# A minibinder against the strand edge of NADH-quinone oxidoreductase subunit 5

A tyrosine just past the end of a β-strand marks this site on NADH-quinone oxidoreductase subunit 5 from *Ferrimicrobium acidiphilum*. Around it lie acidic side chains, arginines and several hydrophobic patches. A script introduced changes into a 66-residue minibinder against this surface, and each mutant was compared with the baseline, the best design up to that point. All structures and effects came from computation, and none was measured experimentally.

Target sequence: MSRILSDVIILERSDYLSTVEARHQAGYIYLADITCVDYLNDQTRAMTNDLKLERFELVVNLRSFAPPAILRLRVQIPEQNPVAPSIFALYPGAEAMEREVYDLFGIRFENHPDLTRILLPEDWEGHPLRKDYGVGRVPVQFKEVKRNR

Starting binder sequence: GYKYSVAIFQKDGRTLFNAVITPEGETPENYDVQVMKLIPTDDPEIVEETLEEIEDLLEEIIEEKN

The two are predicted to dock like this:
């Protein structure tokens, strides 16, 4: 199935909840995913149209089926205060997705019904990017995927 | 230019995606950008769908960096 990415919107944190509410009312009633991007070592980020790009982006993919469309929100989350409002009230699936982002990146979600840690077990190794066959604690389905050239 | 890699780990019915974007010529340990995603399933169809979503995001970010 082809994905139809209709639009990508880069947002300041203060516009996140109102944008989600407006798009939910406009028919984007399905939450496909919440992910977070960490630009820790990226020295090349620049401001775009007076929008300061932050270390963390909360990436939210909303979906409409009539008409079919996918909307990606890329929400700027400041490193110094990594907080966003929860969208659980509009999308019940956000409960788990937001907890996972909290656990992996430390981003807190205001008004989340139960923001508790889902820490990875200790035997998930801290070097998942390394081809270290001696780790042994994690069932590893390792996939080296494309180089973008 | 830039490249990405995604490592997939599974345990106890959960799947962890750990993806990085690195400059060409660097090893993954010297990445610029990281994306991690944990999902509460190991269903192959859902894992593949999630991987595709992650890869699409990584490609978008790389295009912005070029």
């Amino acid at each position: 199935m082809s994905r139809i990415l209709s639009d990508v919107i880069i947002l300041e944190r203060s516009d996140y909840l109102s944008t989600v509410e407006a798009r939910h009312q406009a028919g984007y009633i399905y939450l496909a995913d919440i992910t977070c991007v960490d630009y820790l070592n990226d020295q090349t980020r620049a401001m775009t149209n007076d929008l300061k790009l932050e270390r963390f982006e909360l990436v939210v993919n909303l979906r409409s089926f009539a008409p079919p469309a996918i909307l990606r929100l890329r929400v700027q989350i400041p490193e110094q205060n990594p907080v966003a409002p929860s969208i659980f009230a509009l999308y019940p699936g956000a409960e788990a997705m937001e907890r996972e982002v909290y656990d992996l990146f430390g981003i807190r979600f205001e008004n989340h019904p139960d923001l508790t840690r889902i820490l990875l077990p200790e035997d998930w190794e801290g070097h998942p990017l390394r081809k270290d066959y001696g780790v042994g604690r994690v069932p590893v389905q390792f996939k080296e995927v494309k180089r973008n050239r | 230019g830039y490249k990405y890699s995604v490592a997939i780990f599974q345990k106890d019915g959960r799947t962890l995606f750990n993806a990085v974007i690195t400059p060409e010529g660097e090893t993954p340990e010297n990445y610029d950008v990281q994306v991690m995603k944990l999902i509460p399933t190991d269903d192959p169809e859902i894992v593949e769908e999630t991987l595709e979503e992650i890869e699409d995001l990584l490609e978008e970010i790389i295009e912005e960096k070029n």

Residues belong to the binder unless attributed to the target. In the starting model, strand 3 paired its backbone with target D38, N41 and D42. The binder's helix lay against target V37, Y39 and V59 and formed salt bridges with target R72 and R74.

## The sheet and its loops

The mutant F9L/L16I/N18L/V35I was computed to be strongly unfavorable. F9, in strand 1, had rested on target V138, and V35, in strand 3, on target V37. In strand 2, L16 had only grazed target L104, and N18 had no lasting partner. The new side chains were all hydrophobic, but the mutant could not be placed reliably on the target, and no single change could be blamed.

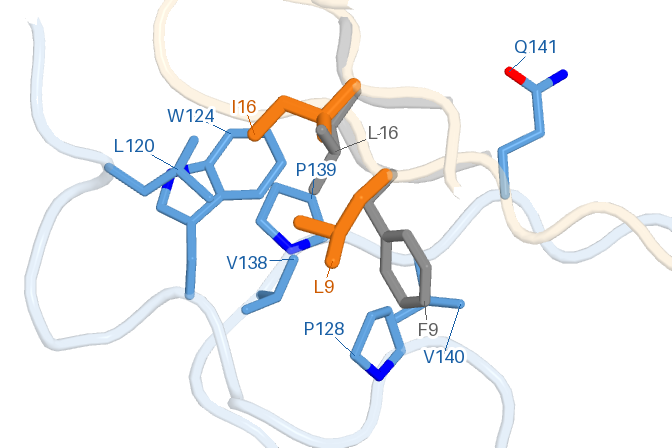
F9L and L16I are laid onto the earlier pose near target V138, P139 and V140, with old side chains gray, new ones orange and target residues blue. These views use one predicted model apiece and draw its polar contacts as dashes; a bond that most other predictions lack is treated as absent in the text.

K3I with E29I was predicted to be very harmful and left the binding mode unresolved. Neither K3 in strand 1 nor E29 in a loop had held a persistent contact, so the contacts offered no explanation. Replacing charged residues with greasy ones may have disturbed the binder itself.

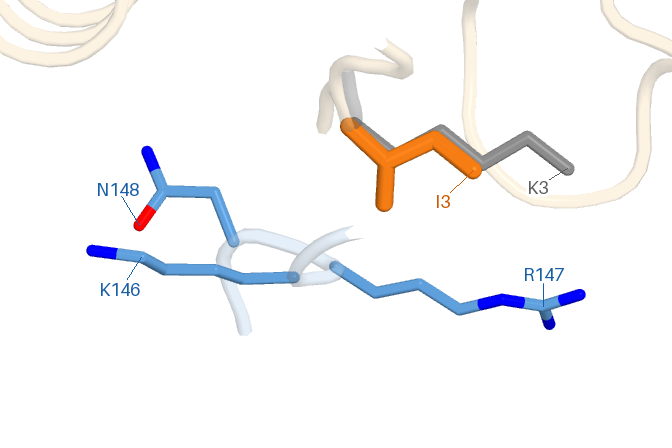
K3I is superimposed on the earlier pose beside target K146, R147 and N148.

L16W/D32N/V33Y/I61L was computed to be unfavorable, with no dependable model of the complex. D32N removed a negative charge next to target D42, which might have been expected to help. However, V33 in strand 3 and I61 in the helix had both leaned on target Y39. Reshaping them together, while enlarging L16, may have spoiled that fit.

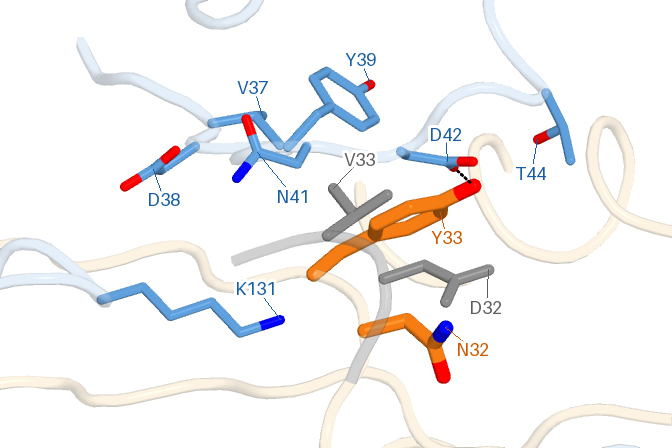
V33Y and D32N are shown with target Y39, N41 and D42.

A large unfavorable effect was computed for E24D/L38V/L51V/I62L. Only L38, in strand 3, had engaged the target, lying against its E100. The shorter valine may have fallen out of reach, or the helix changes at 51 and 62 may have altered the fold, but the predicted complex was too uncertain to tell.

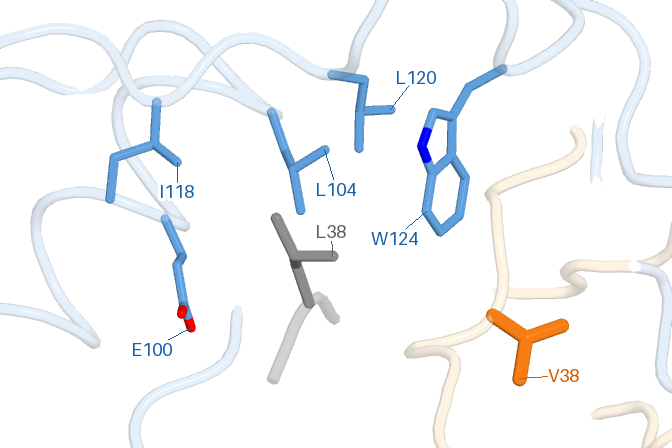
L38V is overlaid on the earlier pose near target E100, L104 and I118.

S5P/I8Q/Y31F/I62L was likewise predicted to be very harmful, and no credible placement emerged. Among these residues, only Y31 in the loop had bonded to the target, at N41, using a backbone that phenylalanine also has. A likelier cause lay in strand 1, where proline removed a backbone hydrogen-bond donor and glutamine replaced a good sheet former.

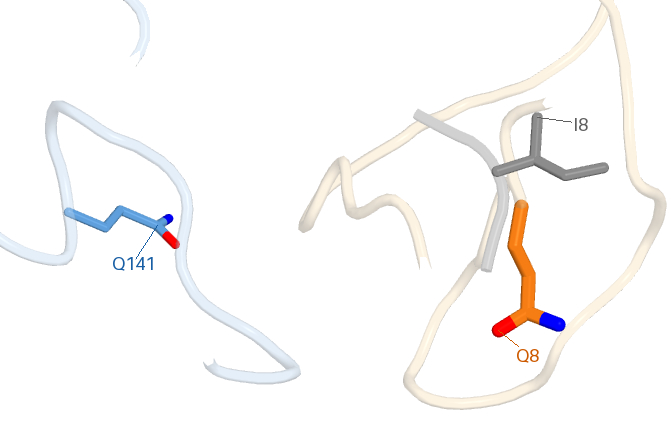
I8Q is shown next to target Q141.

The pair A7P/V20I was computed to be highly unfavorable. Neither A7 in strand 1 nor V20 in strand 2 had touched the target consistently, yet the binder no longer docked convincingly. This mutant also put a proline into strand 1, which suggested damage to the sheet.

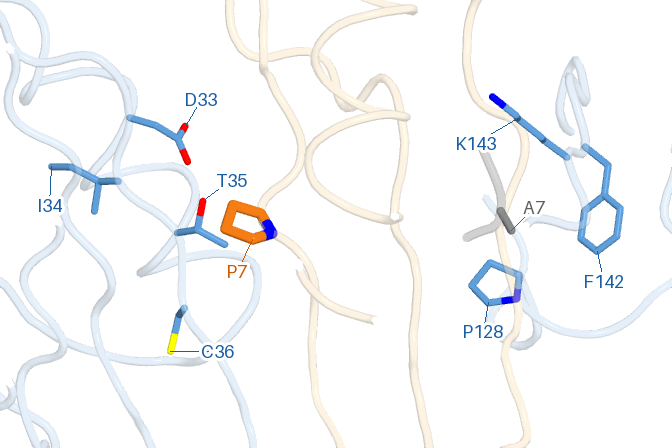
A7P is placed on the earlier pose among target D33, I34, T35 and F142.

## Strand 3 and the flanking surfaces

K11E with M36I was predicted to be helpful. Position 11, in strand 1, stayed free of stable contacts. In strand 3, M36 had lain against target F105, whereas I36 met target L104 and L129. A β-branched hydrophobic residue plausibly suited both the strand and this leucine-rich patch, although neither change was tested alone. Both entered the baseline.

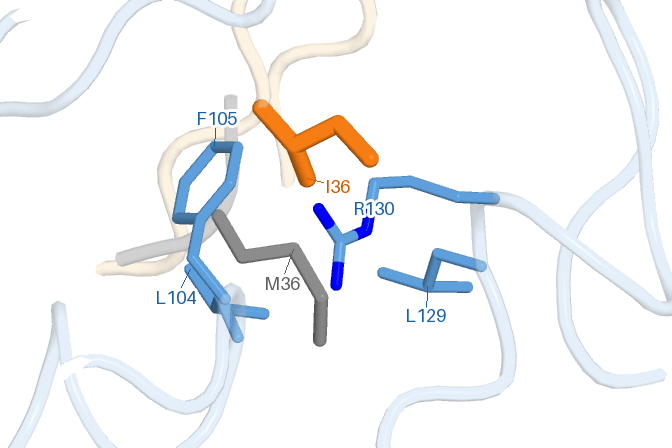
M36I is shown with target L104, F105 and L129.

V6H/F9E, both in strand 1, was computed to be strongly unfavorable and gave no trustworthy complex. V6 had lacked a regular partner, but F9 had covered target V138. A carboxylate is a poor match for such a nonpolar surface, though the histidine may also have contributed.

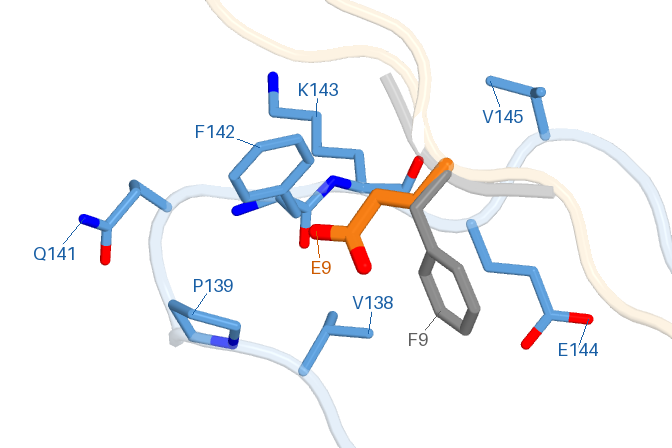
F9E is laid onto the earlier pose near target V138, P139 and F142.

The single change I39L was predicted to be harmless but no improvement. I39, in strand 3, had made no sustained contact. Leucine just brushed target E100, and N18 came to rest on target Y133. These additions apparently counted for little, and the baseline kept I39.

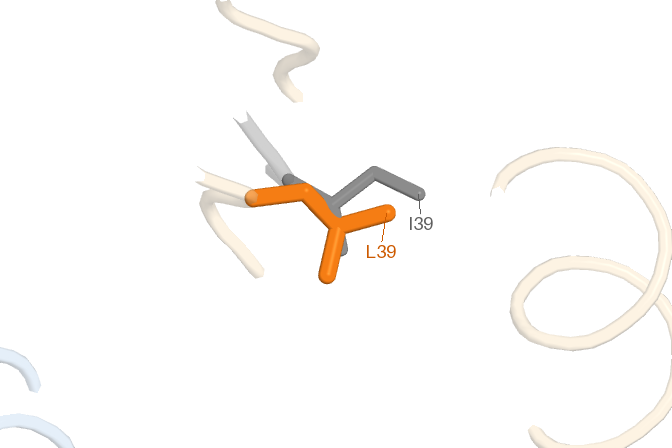
I39L is shown with no target residue close enough to be drawn.

D32H alone was predicted to be very harmful. D32 had formed backbone hydrogen bonds with target N41 and D42, despite the like charge of the latter. Histidine removed that repulsion, yet the binder lost its well-defined placement. Removing the charge was therefore insufficient, and the ring may have fitted poorly at this end of the strand pairing.

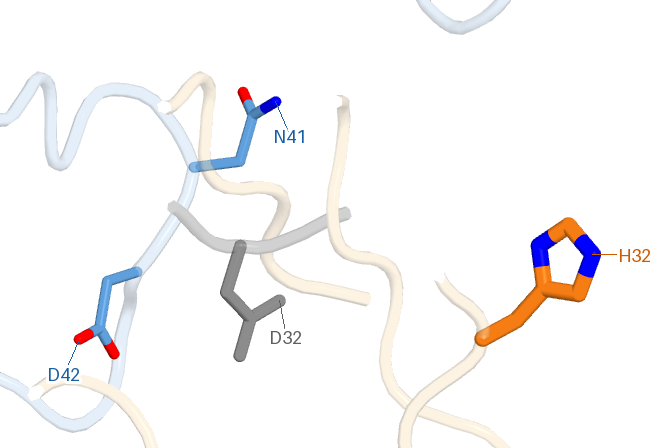
D32H is superimposed on the earlier pose beside target N41 and D42.

F9I/L57I was computed to be highly unfavorable, with the docking left in doubt. F9 had contacted target V138, and L57, in the helix, had nestled against target V37, V59 and R72. Both changes kept hydrophobic character but added β-branching, which alters shape and suits a helix less well than leucine does. Either could have been responsible.

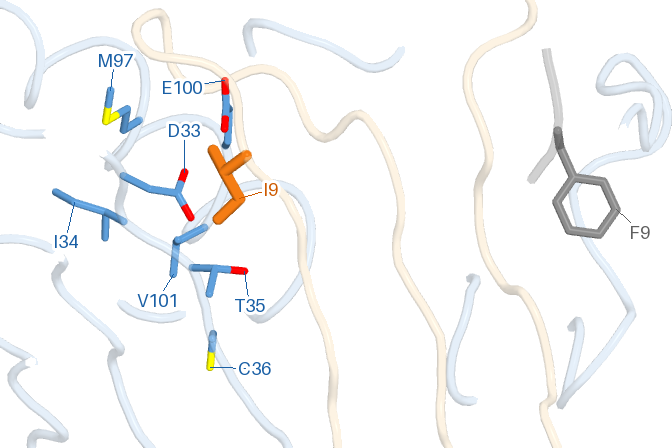
F9I is overlaid on the earlier pose near target I34, M97 and V101.

Y4E/D32E/L51V/E55D was also computed to be strongly unfavorable, and its position on the target was unclear. Only D32 had been at the interface, where glutamate kept a negative charge beside target D42. Valine and aspartate are weaker helix formers than the residues they replaced, and strand 1 lost an aromatic ring, so the fold may have suffered too.

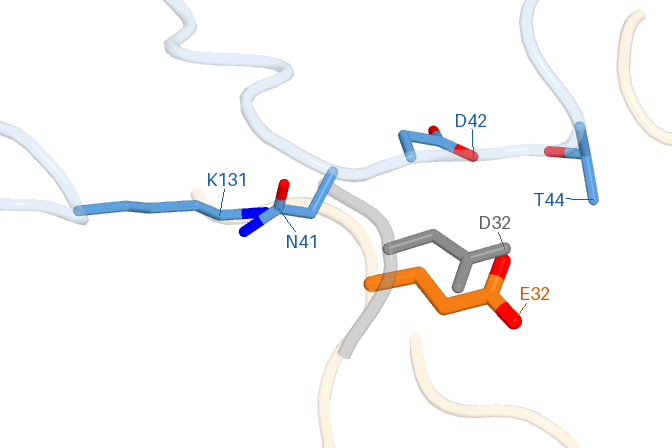
D32E is shown with target N41, D42, T44 and K131.

I36Y/P40A/L57Y/E60W was predicted to do great harm and yielded no reliable arrangement. I36 had contacted target L104 and L129, and L57 target V37, V59 and R72. E60, in the helix, had touched target V8 and formed salt bridges with target R72 and R74, which tryptophan cannot do. Crowding by the large rings was also plausible, while P40 lay in a loop without a regular partner.

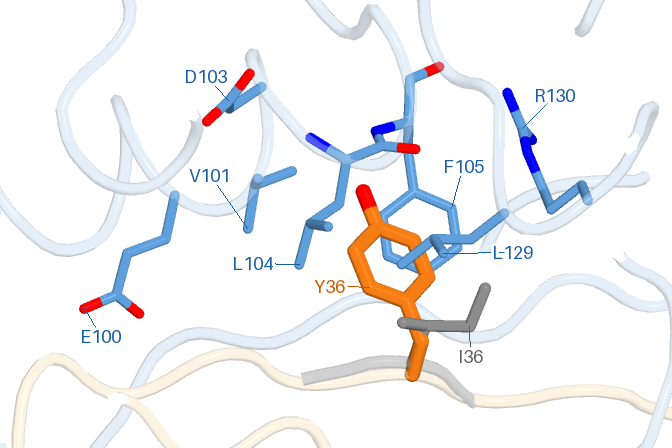
I36Y is placed on the earlier pose near target L104, F105 and L129.

## Strand 1 and the target's C-terminal stretch

F9Y/Q10E/N18D/E60T was computed to be highly unfavorable, and the complex was poorly determined. F9 had rested on target V138, while Q10 and N18 had held no lasting contacts. Threonine at 60 gave up the charge that had paired with target R72 and R74, a plausible cause that this mutant did not isolate.

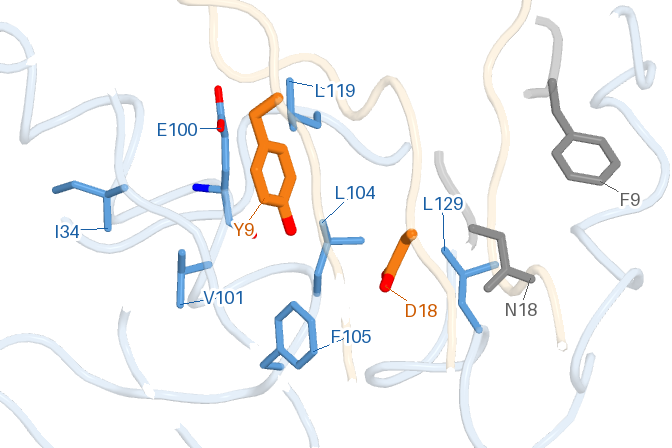
F9Y and N18D are laid onto the earlier pose near target E100, L104 and F105.

F9Y on its own was computed to be favorable and joined the baseline. Where phenylalanine had met only target V138, tyrosine lay along target G134, R137, V138 and P139. Keeping the ring while adding a polar tip probably suited this partly polar stretch. The preceding loss thus depended on the accompanying changes.

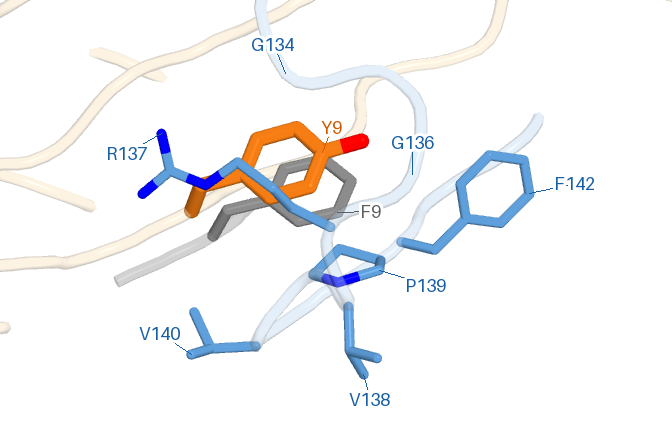
F9Y is shown with target G134, R137, V138 and P139.

N66Y, at the binder's C-terminus, was predicted to be neutral and was not kept. Both side chains lay against target R149. Elsewhere, the backbone bonds from Y2 to target R147 and from I8 to target V140 disappeared, as did the contact of S5 with target F142. The unchanged outcome suggested that these contacts with the target's tail mattered little.

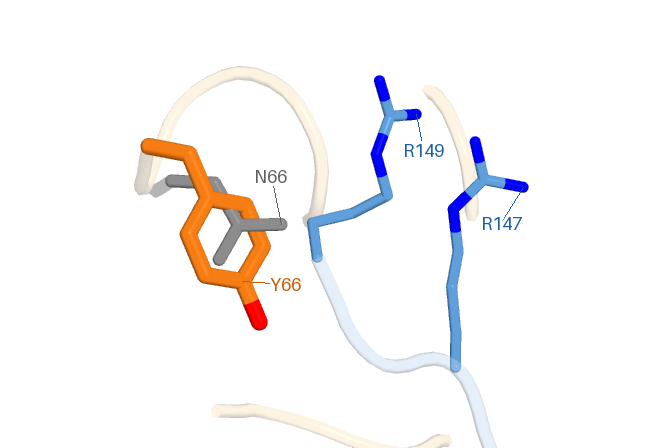
N66Y is shown beside target R147 and R149.

## The paired strand and the helix

S5N/V6E/V33D/I61F was predicted to be very harmful, leaving no convincing complex. S5 had touched target F142 and E144, and V6 had shared a backbone bond with target K143. V33 had lain against target Y39 and D42, so aspartate there would bring a charge up to both a ring and another acid. Phenylalanine at 61 may also have crowded target V37 and Y39.

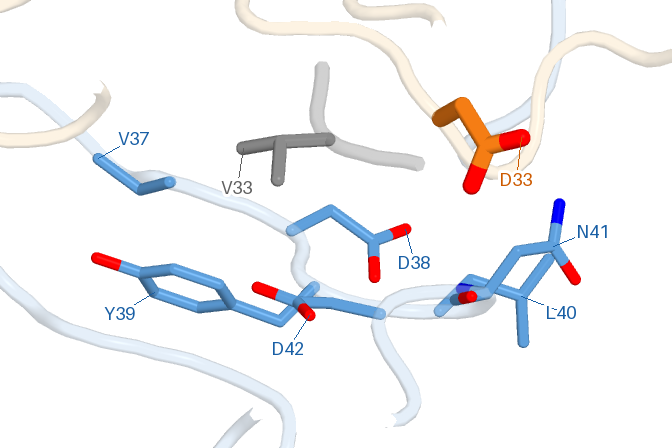
V33D is superimposed on the earlier pose near target D38, Y39 and D42.

Q10E/D32K/V35I/E53L was computed to be favorable. K32 preserved the backbone bonds to target N41 and D42 and lay against both. In the helix, E53L removed a negative charge near target D33, and the backbone of L53 bonded to target R72. I35 kept the contact with target V37, while position 10 loosened against target V140 and E24 left target K146.

Relief of like-charge repulsion may have helped, with the flexible lysine fitting where histidine apparently had not, but no change was isolated. All four entered the baseline, including Q10E and V35I, which had earlier appeared in unfavorable mutants.

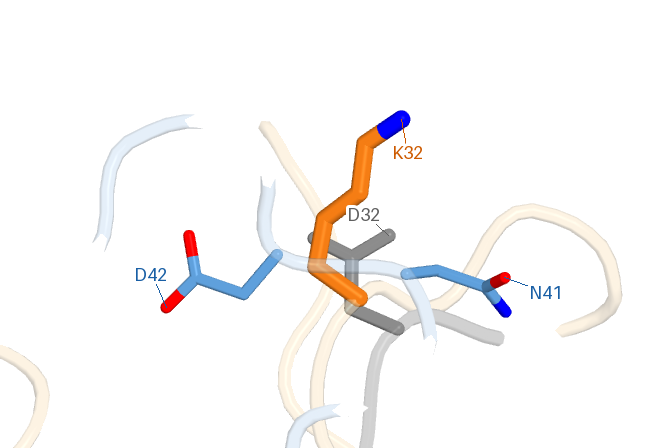
D32K is shown with target N41 and D42.

K37E alone was computed to be strongly unfavorable, and the binder could no longer be positioned with confidence. K37, in strand 3, had donated a hydrogen bond to the backbone of target I34, and in the starting design had also paired with target D33 and E100. Glutamate cannot donate that bond and would probably be repelled by those acids. K37 was retained.

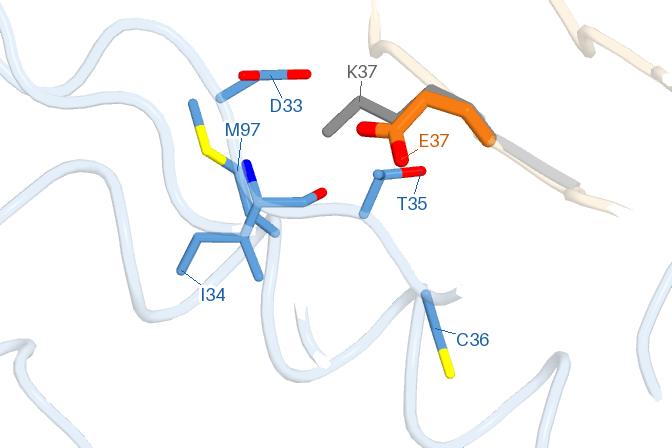
K37E is overlaid on the earlier pose near target D33, I34 and T35.

## What the target wants from a binder

The best design carried F9Y, Q10E, K11E, D32K, V35I, M36I and E53L. It was predicted to be far better than the starting design, and its interface was modelled with confidence.

Final binder sequence: GYKYSVAIYEEDGRTLFNAVITPEGETPENYKVQIIKLIPTDDPEIVEETLELIEDLLEEIIEEKN

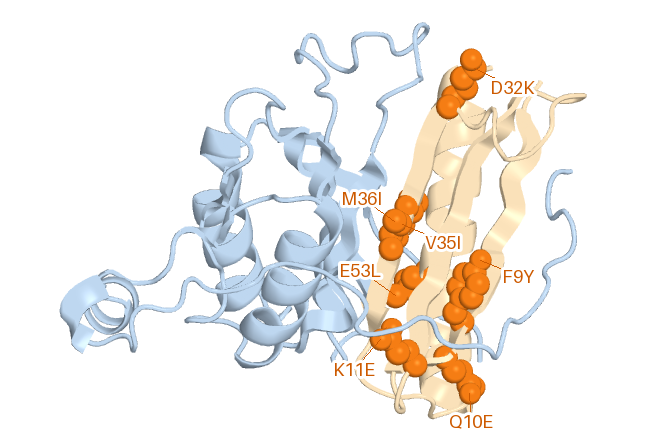
The final complex is shown with the target pale blue, the binder pale orange and the side chains that differ from the start as orange spheres.

The predictions favored a strand whose backbone, at positions 31, 32 and 34, bonded to target D38, N41 and D42. Its side chains were aliphatic at 33 and 35 against target Y39 and V37, at 36 against target L104 and F105, and at 38 against target E100. Lysine was favored at 37 and, within a combined change, at 32.

The favored helix placed L57 against target V59 and R72, and I61 against target V37 and Y39. The acids D56, E60 and E64 met target R72 and R74, E52 met target R3, and K65 met target D42. Position 53 was uncharged. Tyrosine was preferred at 9, although its contacts did not persist in the final model.

The clearest changes to avoid were glutamate at 37 and histidine at 32, each predicted to be very harmful alone. With less certainty, because they occurred only in combinations, the predictions also argued against proline in strand 1, loss of the ring at 9 or the acid at 60, and aromatic or charged replacements in the aliphatic patch around target V37 and Y39.